The starting design was a 117-residue nanobody (VHH) set against a TOBE domain-containing protein from Burkholderia. Every structure and effect described here was predicted, and none rests on a binding measurement.

Target sequence: LAEFIGSTNLFEGRVVEDEPDHIFVESDDLEARMYVSHGVTGPLGMPVGISVRPERVHVSREKPGTKHNWARGVVTDIAYMGSYSLYHVRLPSGKTVVSNLSSSHLMNDNAPAWNDDVFVSWSPASGVVLTQ

Starting nanobody: EVQLVESGGGLVQPGGSLRLSCVGSGRTDRIAEMGWYRQAPGQEPEFLARIARRGTTEYADSVKGRFTISRDLAKSTVYLQMDYLKPEDTAVYYCNAEIIMSERDAWGQGTQVTVSS

A model of the two together, with the target as the first chain:
């Protein structure tokens, strides 16, 4: 199932806006509301989980483009896995977000280092809505 | 869709204090972060402070310890308390709001702060 331990980033929250082409989710894990480009069936205020796979999360010292969800954080761990590195980024809430950064990005001397202040980001389409 | 209006600027002596206010209206629920910038004539805009929805703050080194950003969620208002003002703080001060999924931030019209003896 999609909820294997360590296989996804799970943001628990509630639906605060529901439109035909998107929803907004408010989560205590994030400072801004999350934009998800998929609707749900249910009332405003319903609890939801939003699952974002590590390979869909980007980490950069530079703020992402305007069409992304993002949060500020600090790199707390980097695990080298050969073809990619697993980045752990701690958000102000205390939530840790995990990202896969491929070795091709590592060859670009812009790769974030331990203890860097960074942005984590993901597209509206990368969030998978999980309901009860 | 988000409108911002600053107030509280004026003339103050060196060492004095001012409190700026920024009142937001419209779709303020779409705001990710709010903050303050300033711009002196012929200079690039300078970031001063920002505050996130959950209250996390960040300050530029140039004002850290002298300026305090705060907010009143019930009034959709953000404040900048400026203490121990110096002549180099003279500038137009702008309120800014970063809007979720928008290519453009919201900006106020600016309020003049002049620090002069």
């Amino acid at each position: 199932l999609a909820e294997f331990i360590g296989s996804t980033n799970l943001f628990e929250g509630r639906v605060v806006e529901d439109e035909p082409d998107h929803i907004f989710v408010e989560s205590d894990d994030l400072e801004a509301r999350m934009y998800v480009s998929h609707g749900v069936t249910g009332p405003l205020g319903m609890p939801v989980g939003i699952s974002v796979r590590p390979e869909r999360v980007h980490v950069s010292r530079e703020k992402p483009g305007t069409k992304h969800n993002w949060a500020r954080g600090v790199v707390t761990d980097i695990a080298y896995m050969g073809s990619y590195s697993l980045y752990h980024v701690r958000l102000p809430s205390g939530k840790t977000v995990v990202s896969n950064l491929s070795s091709s990005h590592l060859m670009n001397d812009n790769a974030p280092a331990w203890n860097d202040d960074v942005f984590v980001s993901w597209s509206p389409a990368s969030g998978v809505v999980l309901t009860q | 869709e988000v409108q911002l209006v600053e107030s509280g600027g004026g003339l103050v002596q060196p060492g004095g204090s001012l409190r700026l206010s920024c009142v937001g209206s419209g779709r303020t629920d779409r705001i990710a972060e709010m903050g303050w910038y300033r711009q002196a004539p012929g200079q690039e805009p300078e970031f001063l402070a920002r505050i996130a929805r959950r209250g996390t703050t960040e300050y530029a080194d140039s004002v850290k310890g002298r300026f305090t950003i705060s907010r009143d969620l019930a009034k959709s208002t953000v404040y900048l308390q400026m203490d121990y003002l110096k002549p180099e703080d003279t500038a137009v001060y702008y309120c800014n709001a970063e809007i979720i999924m928008s290519e453009r931030d919201a900006w106020g019209q600016g309020t003049q702060v002049t620090v002069s003896s």

Residues are numbered sequentially along each chain, not by an antibody scheme. In CDR1, Arg27 and Arg30 formed salt bridges with target Glu17, and Asp29 with target Arg33. CDR2 lay against the target's acidic loop at Asp28 and Glu31. In CDR3, Ile100 rested on target Phe24 and Arg33, while Met101 lay among target Tyr35, Lys67, His68, Asn69 and Pro124. Binder Glu33 and Glu98 paired with target Arg72 and Lys63, respectively. This design served as the first baseline.

## Variant 1

R27Q/R30E was disfavored by the calculation. Both arginines had paired with target Glu17, and Arg30 had also touched target Phe24. The variant could not be placed reliably, plausibly because it removed two salt bridges and brought a negative charge toward Glu17.

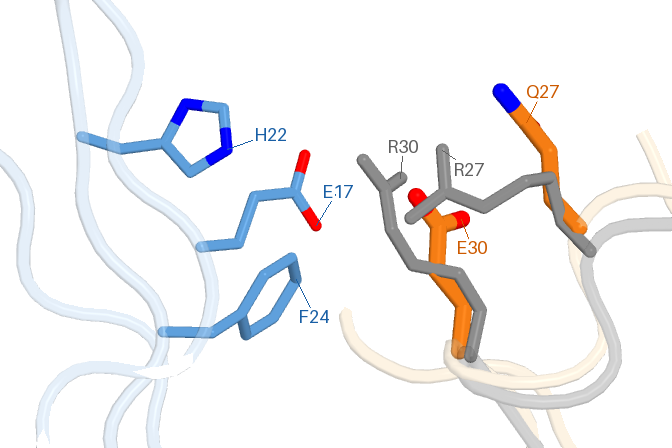
R27Q/R30E near target Glu17, His22 and Phe24, with old side chains gray, new ones orange and target residues blue. Dashes in these pictures mark polar contacts in a single prediction; the text counts only contacts that most of the models share.

## Variant 2

The calculation disfavored R54N/M101Y. Binder Arg54 had hydrogen-bonded to the backbone of target Asp28, and Met101 had occupied the site beside target Tyr35. Asparagine may have been too short or tyrosine too bulky, but no dependable pose emerged to tell these apart.

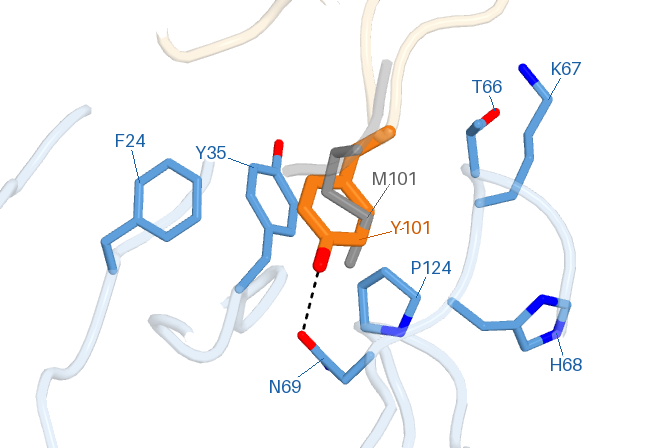
M101Y among target Tyr35, Lys67, His68, Asn69 and Pro124.

## Variant 3

A32S/R54K/G55I was favored, and all three replacements entered the baseline. Where the arginine had bonded to target Asp28, Lys54 formed a salt bridge with target Glu26 and hydrogen bonds to the backbone of Ser27 and Leu30. Its compact charged tip probably suited this loop. Binder Ile55 and Thr56 gained hydrogen bonds from their backbones to target Glu31, while Ser32 only grazed the surface and Arg50 lost its packing against target Arg72. The contacts pointed to CDR2, though no replacement was tested alone.

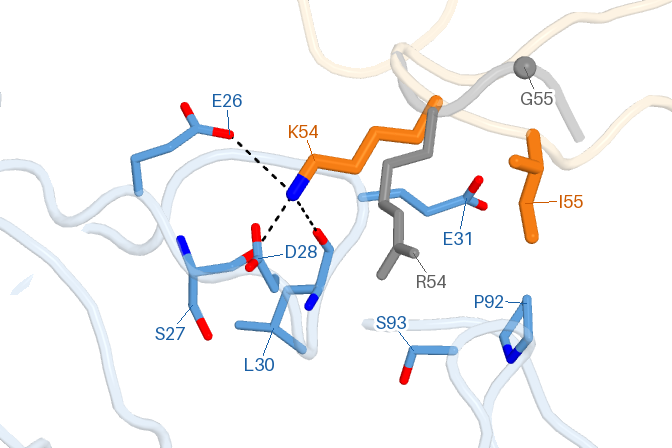
R54K/G55I beside target Glu26, Ser27, Asp28, Leu30 and Glu31.

## Variant 4

K54I/I55N/M101A was strongly disfavored and yielded no trustworthy pose. Isoleucine could not reproduce the salt bridge from Lys54 to target Glu26, and alanine removed most of the side chain that had lain against target Tyr35. CDR2 and CDR3 were probably undermined together, leaving the effect of Asn55 unknown.

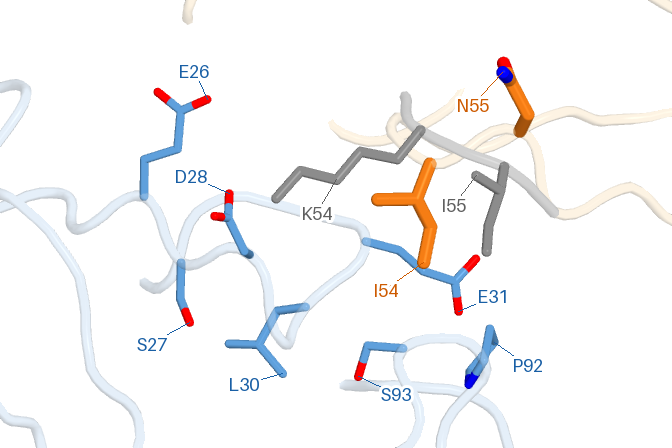
K54I/I55N with target Glu26, Leu30, Glu31 and Pro92.

## Variant 5

With R53K/I100T, the design was heavily disfavored. Binder Arg53 had paired with target Glu26 while lying close to target Arg33, and Ile100 had covered target Phe24 and Arg33. Lysine kept the charge with less reach, and threonine offered less nonpolar surface. Without a reliable pose, the cause stayed unresolved.

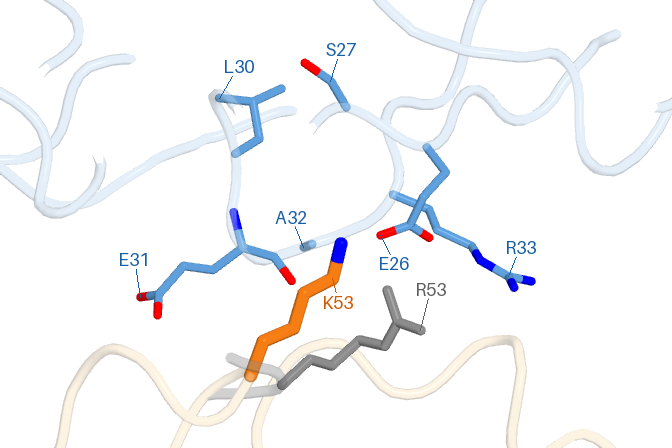
R53K laid onto the earlier design's pose, near target Glu26, Glu31 and Arg33.

## Variant 6

The calculation favored R30H/R53N, and both were carried forward. His30 kept the contact with target Phe24 and held target Glu17 by a hydrogen bond in place of a salt bridge. Asn53 gave up target Glu26 and bonded to the backbone of target Glu31, a residue that the backbone of binder Lys54 now also engaged. A neutral side chain at position 53 may have relieved repulsion from target Arg33.

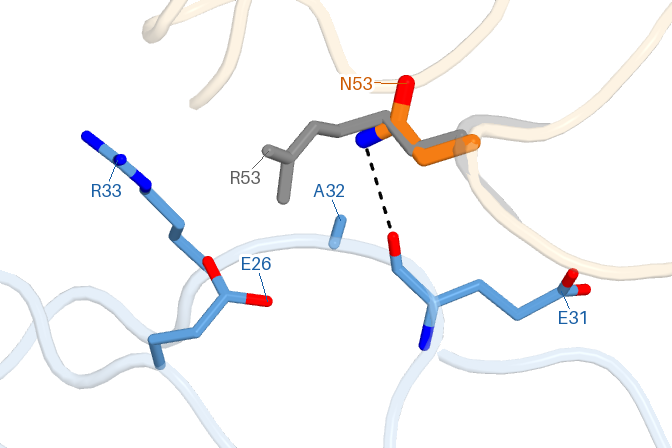
R53N beside target Glu26, Glu31, Ala32 and Arg33.

## Variant 7

R50E/I55T came out strongly disfavored. Glu50 turned a like-charge approach to target Arg72 into a salt bridge, Thr55 added a hydrogen bond to target Glu31, and binder Glu33 gained a pairing with target Lys63. Against that, position 55 lost its packing on target Pro92, and binder Thr56 lost its backbone bond to Glu31. Those losses may have mattered, but the contacts did not explain so large a setback.

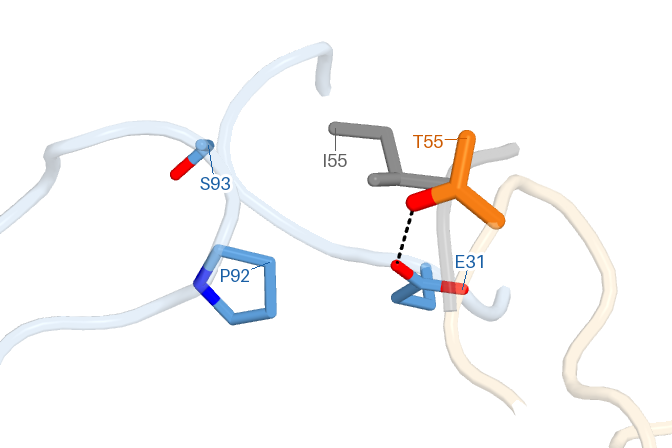
I55T with target Glu31, Pro92 and Ser93.

## Variant 8

H30Y/I100E was disfavored by a wide margin, and its placement was uncertain. Both original side chains had touched target Phe24, with His30 also bonding to target Glu17. The larger tyrosine or the long, charged glutamate may have fitted poorly around that ring.

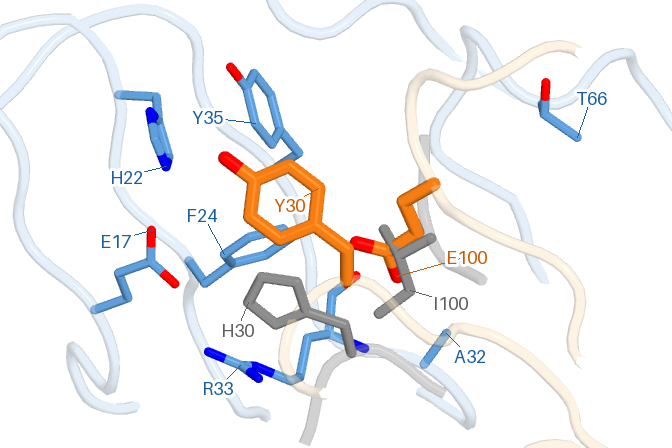
H30Y/I100E near target Glu17, Phe24 and Arg33.

## Variant 9

The calculation strongly disfavored D29A/I100Y. Alanine removed the carboxylate that had paired with target Arg33, and tyrosine put a large ring where Ile100 had met that same arginine and Phe24. Crowding was a possible cause, although no credible pose was available to show it.

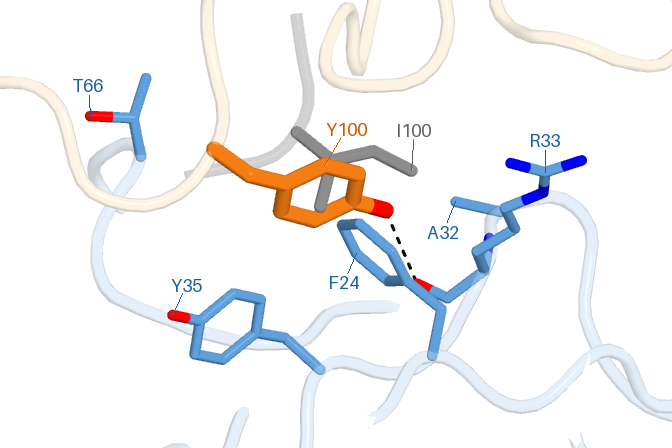
I100Y beside target Phe24, Arg33 and Tyr35.

## Variant 10

I55S/M101F was disfavored relative to the baseline. Phe101 touched the same target residues as methionine, but Ser55 lost both the packing against target Pro92 and the backbone bond to target Glu31. Binder Thr56 picked up Pro92 while losing its own backbone bond, and binder Lys54 and Ile100 lost packing on target Leu30 and Arg33, respectively. This suggested a loosened CDR2, without clearing the phenylalanine.

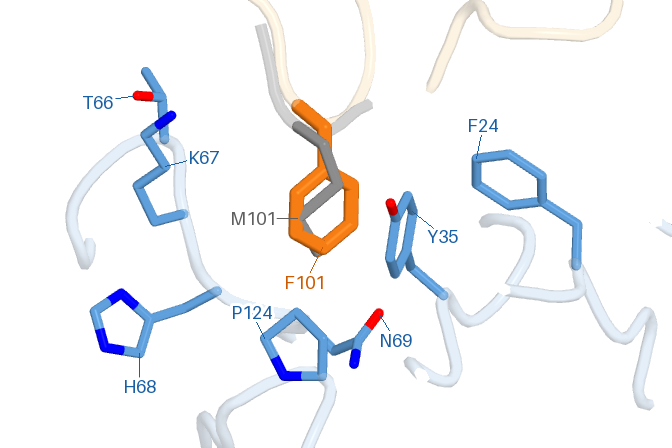
M101F among target Tyr35, Lys67, His68, Asn69 and Pro124.

## Variant 11

A52P/K54G was sharply disfavored, and no pose could be assigned with confidence. Glycine removed the amine that had linked Lys54 to target Glu26 and the adjoining backbone. Proline may also have distorted CDR2 where Ala52 had rested on target Glu31.

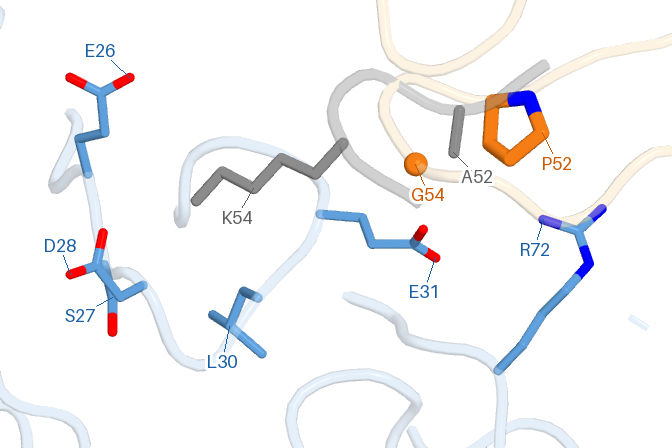
A52P/K54G with target Glu26, Ser27, Leu30 and Glu31.

## Variant 12

A52G/R104P was favored by the calculation and became the baseline. Gly52 kept little of alanine's contact with target Glu31, and neither residue at binder position 104 touched the target consistently. The gains lay elsewhere: binder Arg50 packed against target Arg72, the Asn53 backbone bonded to target Glu31, and Glu98 bonded to target Trp70. The replacements probably acted indirectly, through loop shape.

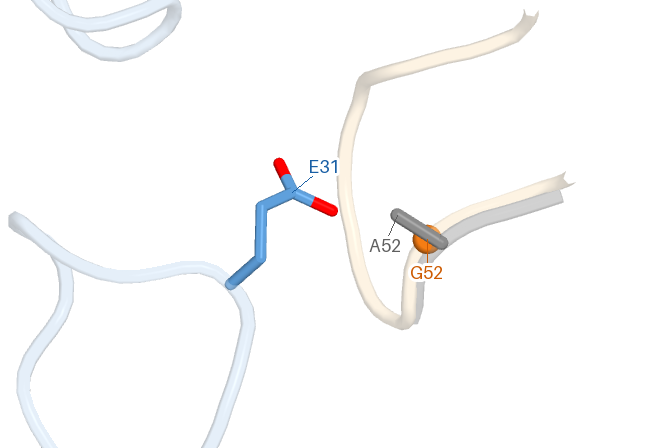
A52G next to target Glu31.

## Variant 13

The calculation heavily disfavored K54Y/S102L. Serine had only brushed target Thr66, whereas Leu102 packed against target Lys63, Pro64, Thr66 and Trp70. Tyr54, however, lost the links to target Glu26 and Ser27, and binder Glu98, Ile100 and Glu103 each lost a contact. Either the added packing failed to make up for the lysine, it seemed, or the leucine itself disturbed CDR3.

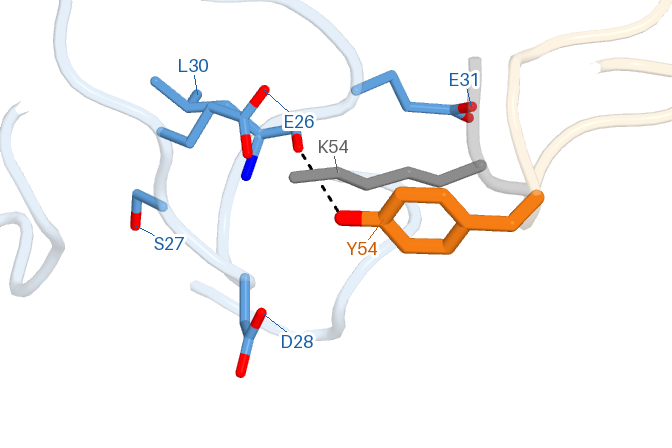
K54Y beside target Glu26, Ser27, Leu30 and Glu31.

## Variant 14

D29S/K54G/I55V was strongly disfavored. Ser29 traded the salt bridge with target Arg33 for a hydrogen bond to target Glu17. Gly54 scarcely reached the target, Val55 kept its backbone bond but lost target Pro92, and binder Asn53 lost its backbone bond to target Glu31. A new bond from binder Glu103 to target Thr66 apparently could not compensate.

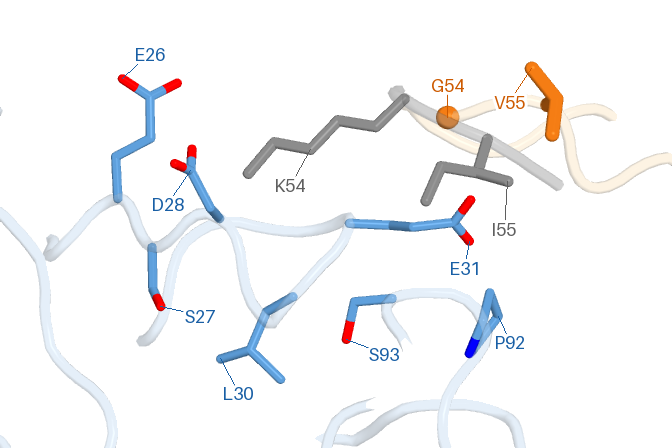
K54G/I55V with target Glu26, Glu31 and Pro92.

## Variant 15

I99F/I100D was favored, and both replacements were kept. Position 99, previously without a lasting contact, now bonded through its backbone to target Trp70. Asp100 left target Phe24, lay against target Ala32 and Arg33, and hydrogen-bonded to the Arg33 backbone. Binder Ser32, Glu33 and Ile55 gained packing on the target's Leu30 to Ala32 stretch, while binder Arg27 and Asp29 lost their salt bridges and Glu33 left target Trp70. The interface appeared to have resettled around backbone bonds, perhaps helped by aspartate's short reach, but neither replacement could be credited alone.

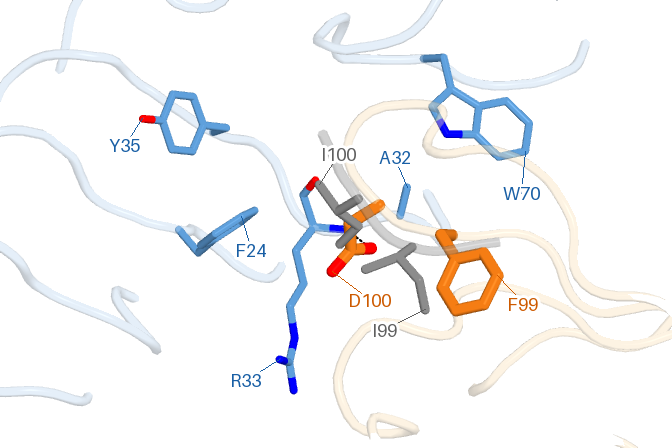
I99F/I100D near target Phe24, Ala32, Arg33 and Trp70.

## Variant 16

M101G/P104E was disfavored by a large margin, with no dependable pose. Met101 had packed against target Phe24, Tyr35 and Lys67 and paired its backbone with those of Lys67 and His68, while Pro104 had hardly met the target. Glycine removed that side-chain packing, and both replacements may have made CDR3 more flexible.

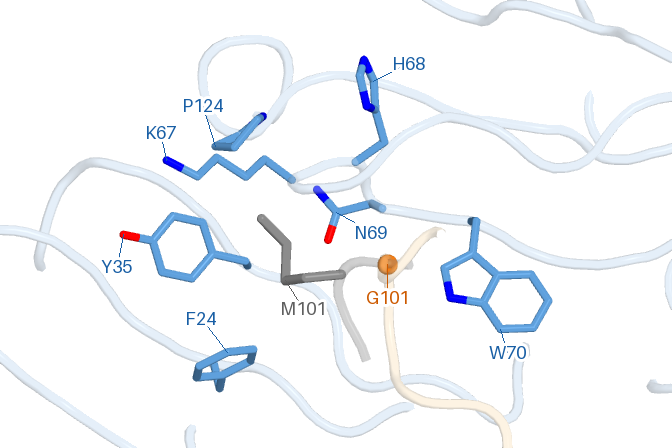
M101G laid onto the earlier design's pose, near target Phe24, Tyr35, Lys67 and His68.

## The resulting design

Variant 15 was the best overall, carrying R30H/A32S/A52G/R53N/R54K/G55I/I99F/I100D/R104P. The calculation strongly favored it over the start and predicted its interface with confidence.

Final nanobody: EVQLVESGGGLVQPGGSLRLSCVGSGRTDHISEMGWYRQAPGQEPEFLARIGNKITTEYADSVKGRFTISRDLAKSTVYLQMDYLKPEDTAVYYCNAEFDMSEPDAWGQGTQVTVSS

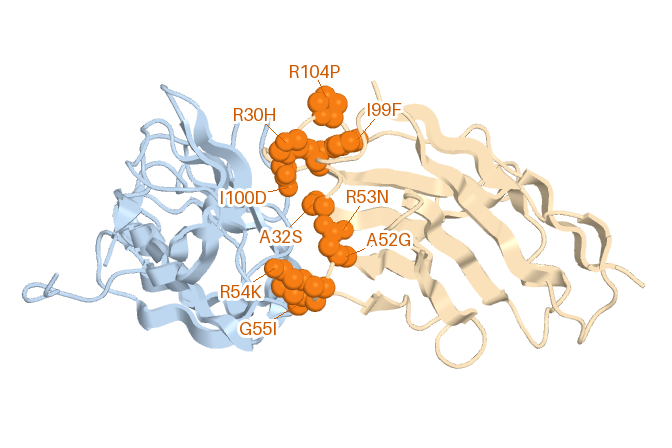
The whole final complex, with the target pale blue, the binder pale orange and side chains that differ from the start as orange spheres.

## What the predictions favored

Because replacements always came in groups, preferences at single positions remained inferences. In CDR2, the predictions favored lysine at 54 to meet target Glu26, and isoleucine at 55 to cover target Leu30 and Pro92. Together with Gly52 and a neutral Asn53, these accompanied a run of backbone hydrogen bonds from binder positions 53 to 56 onto target Glu31. Every variant that replaced Lys54 was strongly disfavored, and none with a smaller or more polar residue in place of Ile55 was kept.

In CDR3, they favored Phe99 with Asp100, bonding to target Trp70 and Arg33, and a flexible, nonpolar methionine at 101 against target Phe24 and Tyr35. Binder Ser102 bonded to the backbone of target Gly65 and His68, and the acidic binder residues Glu33, Glu98 and Asp105 met the target's basic Lys63 and Arg72. In CDR1, His30 supplied both a hydrogen bond to target Glu17 and a flat face for target Phe24.

The predictions argued against variants with glutamate or tyrosine at binder position 30, threonine, glutamate or tyrosine at 100, and tiny or aromatic residues at 101. They also warned against adding a salt bridge or extra packing in a design that gave up part of CDR2's hold on the target's acidic loop.